What makes a nanobody fit an NlpC/P60 domain? Questions and answers at one interface

The target is an NlpC/P60 domain-containing protein from bacteria, possibly one domain of a longer chain: MWGGNSAKGCDCSGFVQTVYKANGIQLPRDARQQALKGKQIIPADDFSNVEPGDLLFFGTGNRITHVGLSLGGYRFIHQDSEVRLSSFDEHDPDFSAYRKRTFKRIQRILK

The binder is a nanobody, and its starting sequence is: EVQLVESGGGLVQAGGSLRLSCVASGINISTSVMAWYRQPPGNERDWVATIVGSNTYYADSVKGRFTVSRDNAKNTLYLQMNSLEPEDTATYYCWDLFPLIWGQGTLVTVSS

Predicted complex (target, then binder):
């Protein structure tokens, strides 16, 4: 299952699952199921209410295909062929137009 | 009880160096996502650096000057801060994702 990284799409949700499991929180293996857990956060325009640990979900249409873990604000960390930092702020060197365009929802697992 | 305790802050001249420490208890930091944040006086808390596994990431404003590392045997996260500037003045916070917890902060003041 983990032989390839980006081609399977599952490594992103496996990363999140592994991170949360280390602290005693079980999440589903699949990003679509992870997107149903916790409390939905509606981000402010400047993402000021997005907190470290929040999960960011991405996809096309109504399909969730990717998940990342917020570092607060516009920045997040995710498994995307490798673990990498990305940002929705076009002024950040890690800006990702693709992830900004495909962003769908935020879920808060931690209170 | 999970706890993060920062230390190593203080007053330093511009161009100088400090090393901050964050001693963790009640968790094993080797398997966690940990970070440093800072809050300049009168401003919001800003991300500084993140470590996950052996990978490290830095805010543009500190890249090349700051180094995050951890010593798993001592269960301690470090932030080595070199070439300090007055704009680096802030309270520095250690943060852990699992559980989501903040340290109490350590004040760094960089004088010109």
């Amino acid at each position: 299952m983990w032989g390839g990284n980006s081609a399977k799409g599952c490594d992103c949700s496996g990363f999140v699952q592994t991170v949360y499991k280390a602290n005693g929180i079980q999440l589903p293996r699949d990003a679509r199921q992870q997107a149903l857990k916790g409390k939905q956060i509606i981000p402010a325009d400047d993402f000021s209410n997005v907190e470290p640990g929040d999960l960011l979900f991405f996809g096309t249409g109504n399909r969730i295909t990717h998940v990342g873990l917020s570092l607060g604000g516009y920045r997040f960390i995710h498994q995307d062929s490798e673990v990498r930092l990305s940002s929705f702020d076009e002024h950040d060197p890690d800006f990702s137009a693709y992830r900004k365009r495909t962003f769908k929802r935020i879920q808060r697992i931690l209170k | 009880e999970v706890q993060l305790v920062e230390s190593g802050g203080g007053l330093v001249q511009a161009g100088g160096s400090l090393r901050l420490s964050c001693v963790a208890s009640g968790i094993n930091i080797s398997t966690s996502v940990m970070a440093w944040y800072r809050q300049p006086p009168g401003n919001e808390r800003d991300w500084v650096a993140t470590i996950v596994g052996s990978n490290t990431y830095y805010a543009d404003s500190v890249k090349g000057r700051f180094t995050v590392s951890r010593d798993n045997a001592k269960n301690t996260l470090y932030l080595q801060m070199n070439s300090l500037e007055p704009e680096d003045t802030a309270t520095y916070y250690c943060w852990d994702l699992f559980p989501l917890i903040w340290g109490q902060g350590t004040l760094v003041t960089v004088s010109s």

Residues in both chains are numbered by simple counting from the first one shown, not by an antibody scheme. NlpC/P60 domains are best known as enzymes that cut peptides of the bacterial cell wall.

The site on the target is largely nonpolar. Helix residues Phe15, Val19 and Ala22 lie in it alongside the more polar Thr18 and Asn23; strands supply Leu69, Leu71, Ile77, Val83 and Leu85; loops add Ile25, Pro52, Pro93 and Leu110, with the charged Lys111 beside them. In the starting nanobody, Trp95 and the framework residues Tyr37 and Trp102 contact target Pro52, while Tyr37's side chain also hydrogen-bonds to the backbone of Leu71. Framework Trp47 rests against Arg75 and Leu85. In CDR2, Val52 meets Val83 and Tyr57 meets Leu85. In CDR3, Leu97 and Phe98 meet Val19, and Leu100 meets Leu110. Everything here, structures and outcomes alike, is a model's computed opinion of the interface; nothing was measured at the bench.

What should we expect from Thr50Arg + Leu100Lys, one change in CDR2 and one in CDR3? The mutant is predicted to bind much more weakly, so the starting design remains the parent. In the parent, Thr50 makes slight contact with target Leu71 and Leu100 sits against Leu110; with the changes, the model finds no placement it trusts. A likely reason is that two positive charges suit these leucines poorly, though the pair cannot say which change matters more.

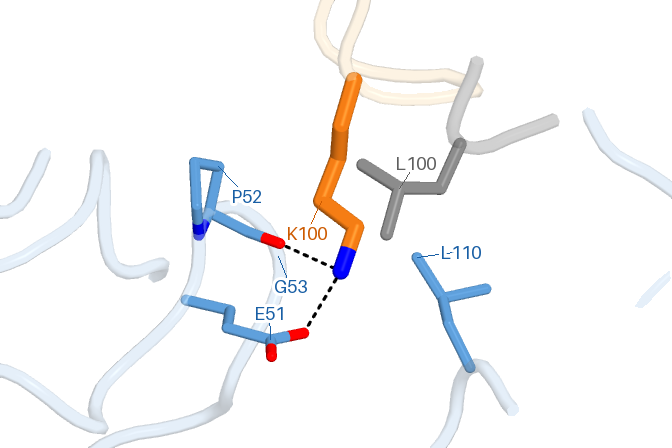
Leu100Lys in close-up, with the old side chain in gray, the new one in orange and target residues Glu51, Pro52, Gly53 and Leu110 in blue. In every panel, a dashed line is a polar contact in that particular model; the text counts only contacts that most of the models share.

Does CDR3 accept Leu97Val + Leu100Asp? This mutant, too, is predicted to bind much more weakly, and the parent is unchanged. Leu97 loses its contact with Val19 and Leu100 its contact with Leu110, because again no reliable placement emerges. Perhaps a smaller side chain and a charged one together give up too much nonpolar contact; their shares cannot be separated.

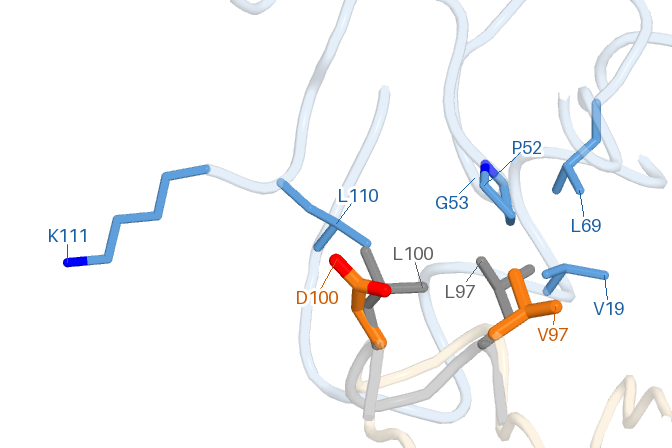
Leu97Val and Leu100Asp laid onto the earlier design's pose, near target residues Val19, Leu69, Leu110 and Lys111.

Next to these leucines in CDR3 is an aromatic residue. What does Phe98Ser do on its own? It is predicted to bind more tightly, and serine is carried forward in the new parent. Phe98 contacts target Val19, and so does the much smaller Ser98. The listed contacts therefore do not explain the gain; they show only that a large ring is not needed to reach Val19.

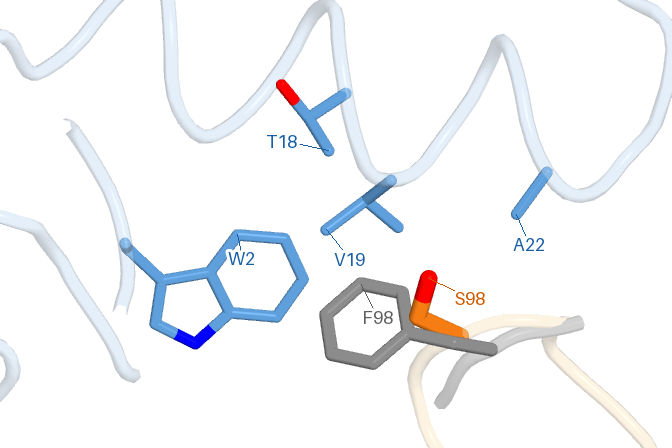
Phe98Ser, with the old binder laid onto the new pose, near target residues Thr18, Val19 and Ala22.

Can the new parent be improved by Tyr57Phe + Ser98His, in CDR2 and CDR3? Predicted binding is about the same, so neither change is kept. Phe57 reaches Ile77, Val83 and Arg84 as well as Leu85, while the side chain of His98 hydrogen-bonds to the backbone of Asn23 and gives up Val19. The whole pose shifts: Val33 trades Ile77 for Val19, and Trp47 and Thr50 gain Leu71 as Trp95 loses it. The extra contacts may simply be offset by the losses.

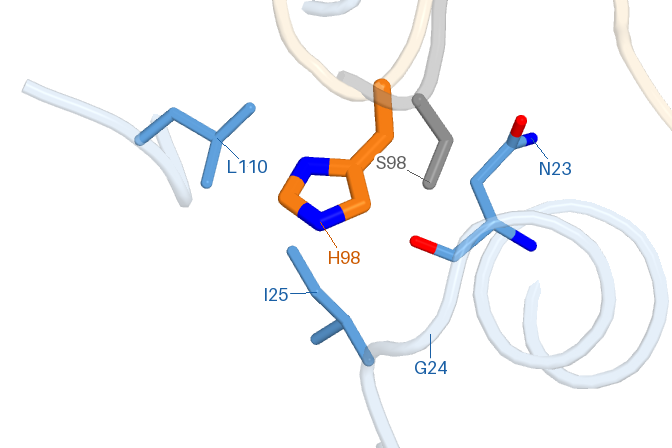
Ser98His, with the old binder laid onto the new pose, near target residues Asn23, Gly24, Ile25 and Leu110.

What if Tyr57Phe is paired instead with Val52His, both in CDR2? This mutant is predicted to bind more tightly, and both changes enter the parent. Phe57 again spreads over Ile77, Val83, Arg84 and Leu85, where Tyr57 met only Leu85. His52 leaves Val83 for Phe15 and Val19, and in the shifted pose Val33 now touches Val19 and Leu69. Phenylalanine, lacking tyrosine's hydroxyl, plausibly suits this nonpolar patch, but the pair does not isolate its effect.

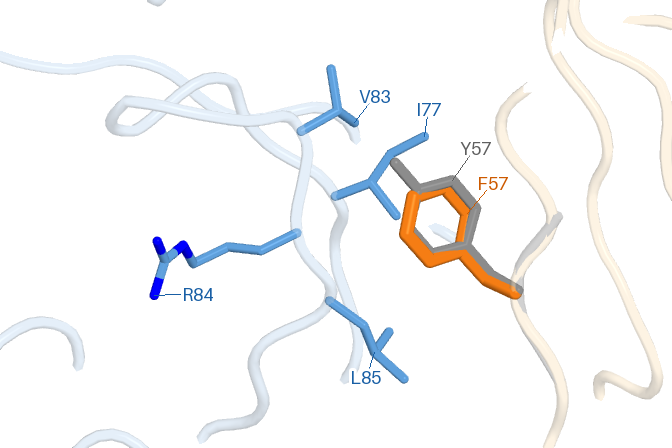
Tyr57Phe, with the old binder laid onto the new pose, near target residues Ile77, Val83, Arg84 and Leu85.

How does the parent respond to Ser32Asn, a single change in CDR1? It is predicted to bind much more weakly, and serine stays. Neither Ser32 nor Asn32 holds a steady contact with the target; the one recorded difference is that neighboring Val33 loses Leu69. That is thin evidence for so large a drop, which remains mostly unexplained.

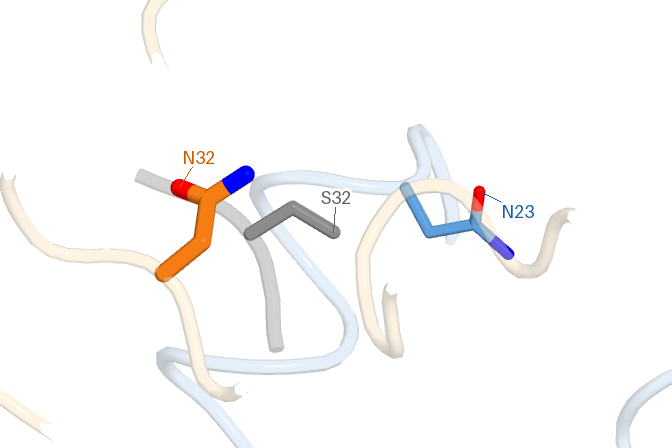
Ser32Asn in close-up, near target residue Asn23.

Would trimming CDR1 with Thr31Ser + Val33Ala be tolerated? The mutant is predicted to bind much more weakly, and the parent stands. Thr31 only grazes Ala22, but Val33 contacts Val19 and Leu69, and the model no longer places the mutant with confidence. Alanine's smaller side chain may fill this nonpolar spot too poorly, although Thr31Ser comes along with it.

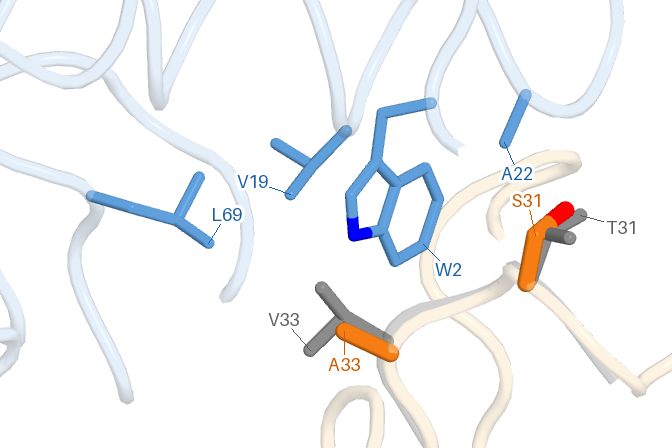
Thr31Ser and Val33Ala laid onto the earlier design's pose, near target residues Val19, Ala22 and Leu69.

What follows from Ser32Asn + Tyr58Leu + Ser98Arg, spread over all three loops? Predicted binding is much weaker, and none of the three is kept. Ser98 gives up a backbone hydrogen bond to target Asn23; Arg98 instead hydrogen-bonds to Thr18 and lies against Thr18, Val19 and Ala22. Asn32 has no steady contact, and Tyr58's light touch on Leu85 disappears. The pose shifts, leaving binder Asp60 near target Asp92, a pairing of like charges that may add to the cost.

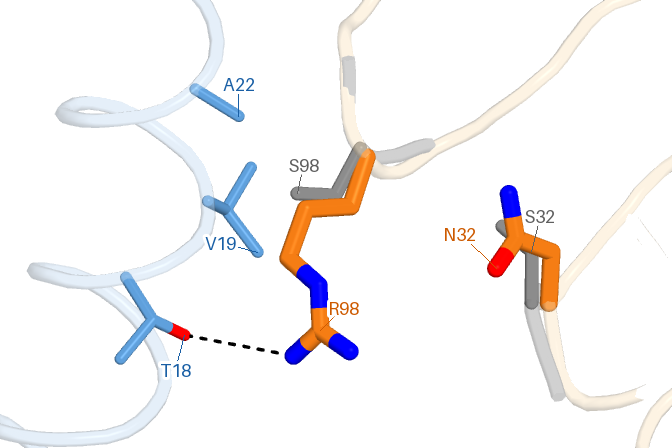
Ser98Arg and Ser32Asn, with the old binder laid onto the new pose, near target residues Thr18, Val19 and Ala22.

Could Val33Ile + Ser98Asp + Pro99Lys do better? No: this mutant is predicted to bind much more weakly, and the parent is retained. Val33's contacts with Val19 and Leu69, and those of Ser98 and Pro99 with Asn23, all vanish for want of a trustworthy placement. New charges in CDR3 may be part of the trouble, but three simultaneous changes hide the cause.

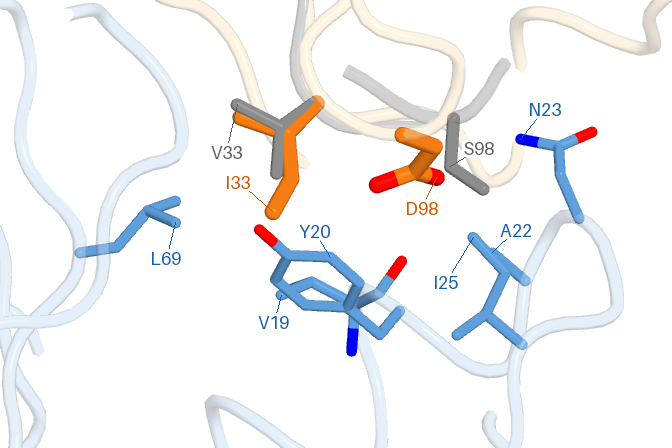
Val33Ile and Ser98Asp laid onto the earlier design's pose, near target residues Val19, Asn23, Ile25 and Leu69.

Is more nonpolar surface the answer, through Thr31Met + His52Met + Asn55Leu? The mutant is predicted to bind more weakly, so the parent keeps its residues. Met31 grazes Ala22 just as Thr31 does, Met52 exchanges Val19 for Ile77 while holding Phe15, and Leu55 firms up a light touch on Val83. Val33, however, loses Leu69. Added nonpolar contact evidently does not guarantee a gain.

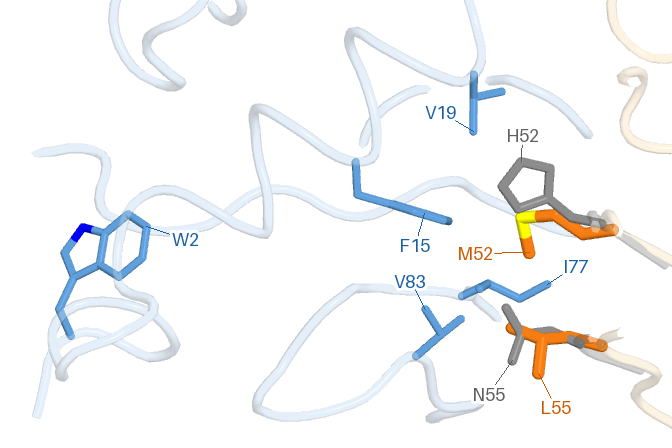
His52Met and Asn55Leu in close-up, near target residues Phe15, Val19, Ile77 and Val83.

Now Ser32Asn returns, joined by Val33Tyr in CDR1 and Leu100Asn in CDR3. How does this trio fare? It is predicted to bind much more tightly, and all three changes join the parent. Tyr33 keeps Val19 and Leu69 and adds a backbone hydrogen bond to Asn23. Asn32 now contacts Asn23, Asp96 hydrogen-bonds to it, and Leu97 rests on it. Asn100 keeps Leu110 but drops Lys111. One reading is that polar partners suit Asn23; since Ser32Asn alone fails earlier, its value appears to depend on its companions.

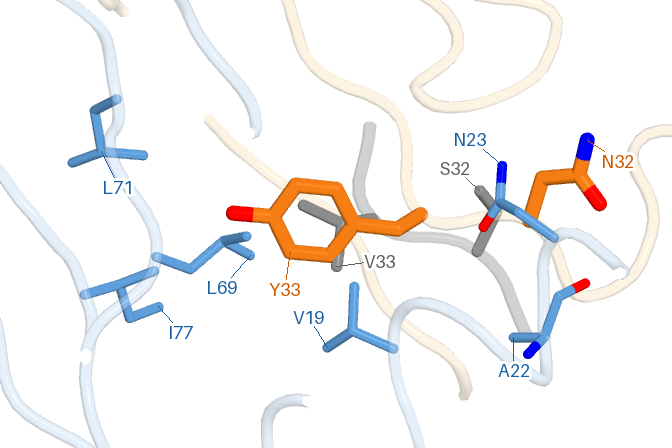
Val33Tyr and Ser32Asn in close-up, near target residues Val19, Asn23, Leu69 and Leu71.

Does the new parent need its tyrosine and leucine, or will Tyr33Ser + Leu97Ile serve? Predicted binding is much weaker, and both originals stay. Ser33 retains only Val19, losing Leu69 and the backbone hydrogen bond to Asn23. Ile97 keeps Tyr20 and Leu110 and gains Gly53 and Leu69, but loses Asn23. Serine's small size may leave the site underfilled, though the isoleucine could contribute.

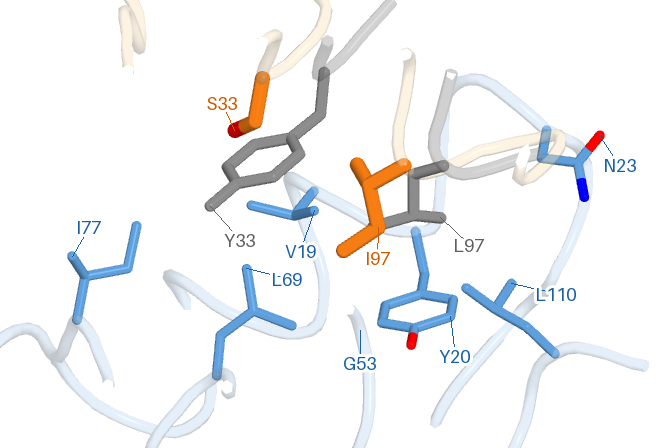
Tyr33Ser and Leu97Ile in close-up, near target residues Val19, Tyr20, Asn23 and Leu69.

What about Thr31Asn + His52Thr, in CDR1 and CDR2? The prediction is essentially unchanged, and the parent is kept. Thr31's side chain hydrogen-bonds to the backbone of Ala22, whereas Asn31 only grazes that residue. His52 contacts Thr18 and Val19, while Thr52 just brushes Val19. Such losses with so little effect suggest that these contacts contribute modestly, unless the two changes offset each other.

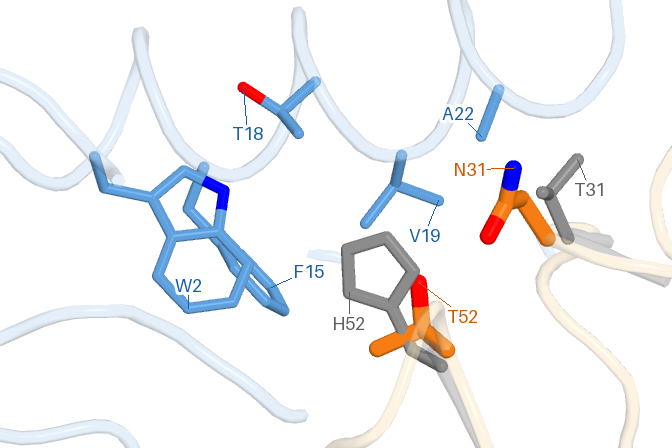
Thr31Asn and His52Thr in close-up, near target residues Thr18, Val19 and Ala22.

What becomes of Tyr33Ala + His52Tyr + Asn100Leu? This mutant is predicted to bind much more weakly, and the parent remains. Ala33 has no steady contact, Tyr52 turns to Phe15, and Leu100 still meets Leu110. As the pose shifts, Asn32, Asp96 and Leu97 all lose Asn23. Tyrosine's lost bulk at position 33 is a plausible contributor, not a proven one.

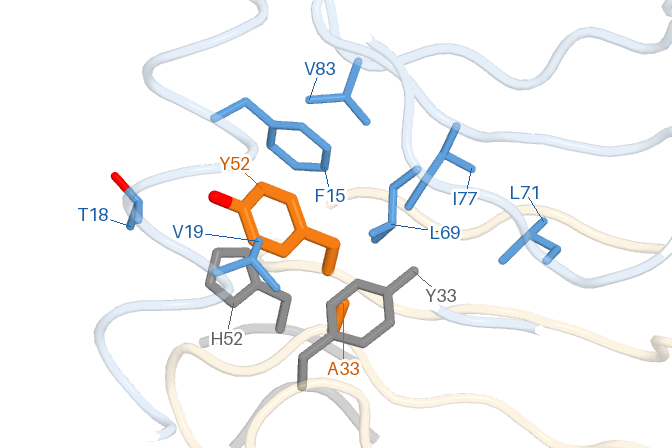
Tyr33Ala and His52Tyr in close-up, near target residues Phe15, Val19, Leu69 and Ile77.

And if a charge replaces the CDR2 aromatic, as Phe57Arg? It is predicted to bind much more weakly, and phenylalanine stays. Phe57 contacts Ile77 and Val83; Arg57 has no steady contact, and the hydrogen bonds from Tyr33 and Asp96 to Asn23 go too. Here a single change is responsible, and a charged side chain is probably a poor match for this nonpolar patch.

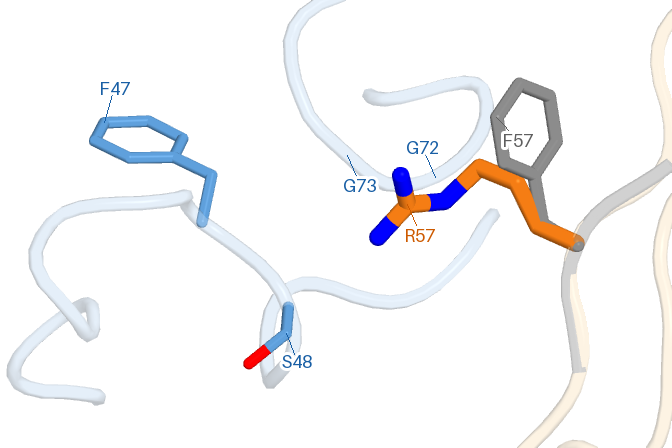
Phe57Arg, with the old binder laid onto the new pose, near target residues Phe47, Ser48, Gly72 and Gly73.

Would smaller nonpolar residues work, as in Phe57Ile + Leu97Val? Predicted binding is again much weaker, and the parent is unchanged. Ile57 keeps Ile77, swaps Val83 for Trp2 and Leu85, and Val97 holds the same three residues as Leu97: Tyr20, Asn23 and Leu110. The contacts alone do not account for the drop; losing the aromatic ring at 57 may matter.

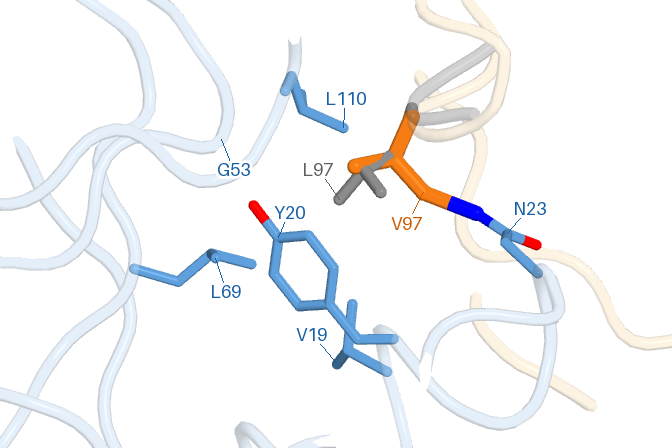
Leu97Val in close-up, near target residues Val19, Tyr20, Asn23 and Leu110.

Finally, does Ser98 need a side chain at all, given Ser98Gly? Predicted binding is about the same, and serine is kept. Ser98 makes a backbone hydrogen bond to Asn23 and contacts Asn23 and Ile25; Gly98 only grazes them and Leu110. Asp60 also loses Pro93. The serine side chain is probably not critical here.

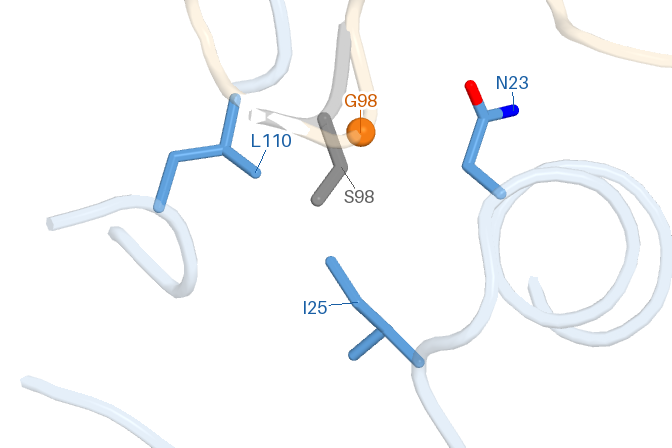
Ser98Gly in close-up, near target residues Asn23, Ile25 and Leu110.

The overall best is therefore the parent that carries Ser32Asn, Val33Tyr, Val52His, Tyr57Phe, Phe98Ser and Leu100Asn, predicted to bind much more tightly than the starting design: EVQLVESGGGLVQAGGSLRLSCVASGINISTNYMAWYRQPPGNERDWVATIHGSNTFYADSVKGRFTVSRDNAKNTLYLQMNSLEPEDTATYYCWDLSPNIWGQGTLVTVSS

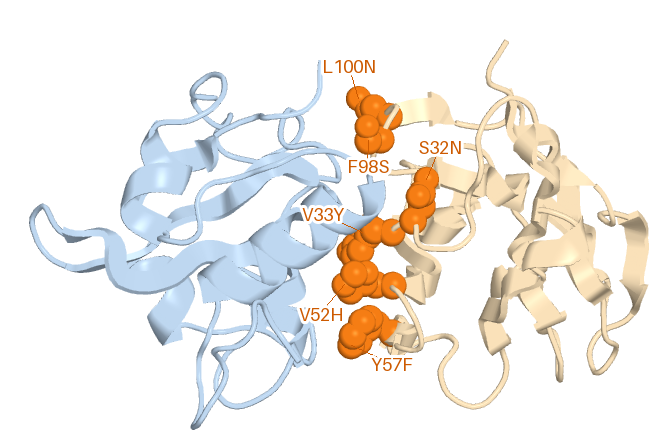
The whole final complex, with the target in pale blue, the binder in pale orange and the side chains that differ from the start as orange spheres.

What does this target want from a binder? The predictions favor an aromatic residue at 57 against Ile77 and Val83: phenylalanine is in the best design, and arginine alone is costly. They favor tyrosine at 33, beside Val19 and Leu69, since every smaller residue tried there appears in a much weaker mutant, always with other changes. Leucine at 97 looks worth keeping, because valine and isoleucine occur only in weaker combinations. Around Asn23, polar groups and backbone hydrogen bonds look helpful, but Asn32 is favored only together with Tyr33 and Asn100. At 98, small serine beats phenylalanine and glycine does as well, while arginine and aspartate appear only in weaker mutants. At 100, asparagine belongs to the best combination, whereas lysine and aspartate appear in failing ones. Position 52 is less settled: histidine arrives in a favorable pair, yet threonine costs little alongside Thr31Asn. Tyr37, Trp47, Trp95 and Trp102 contact the target throughout the best design but are never changed, so keeping them is prudent rather than tested. Above all, avoid placing charge against the nonpolar patch, and do not count extra contacts as proof of a better binder.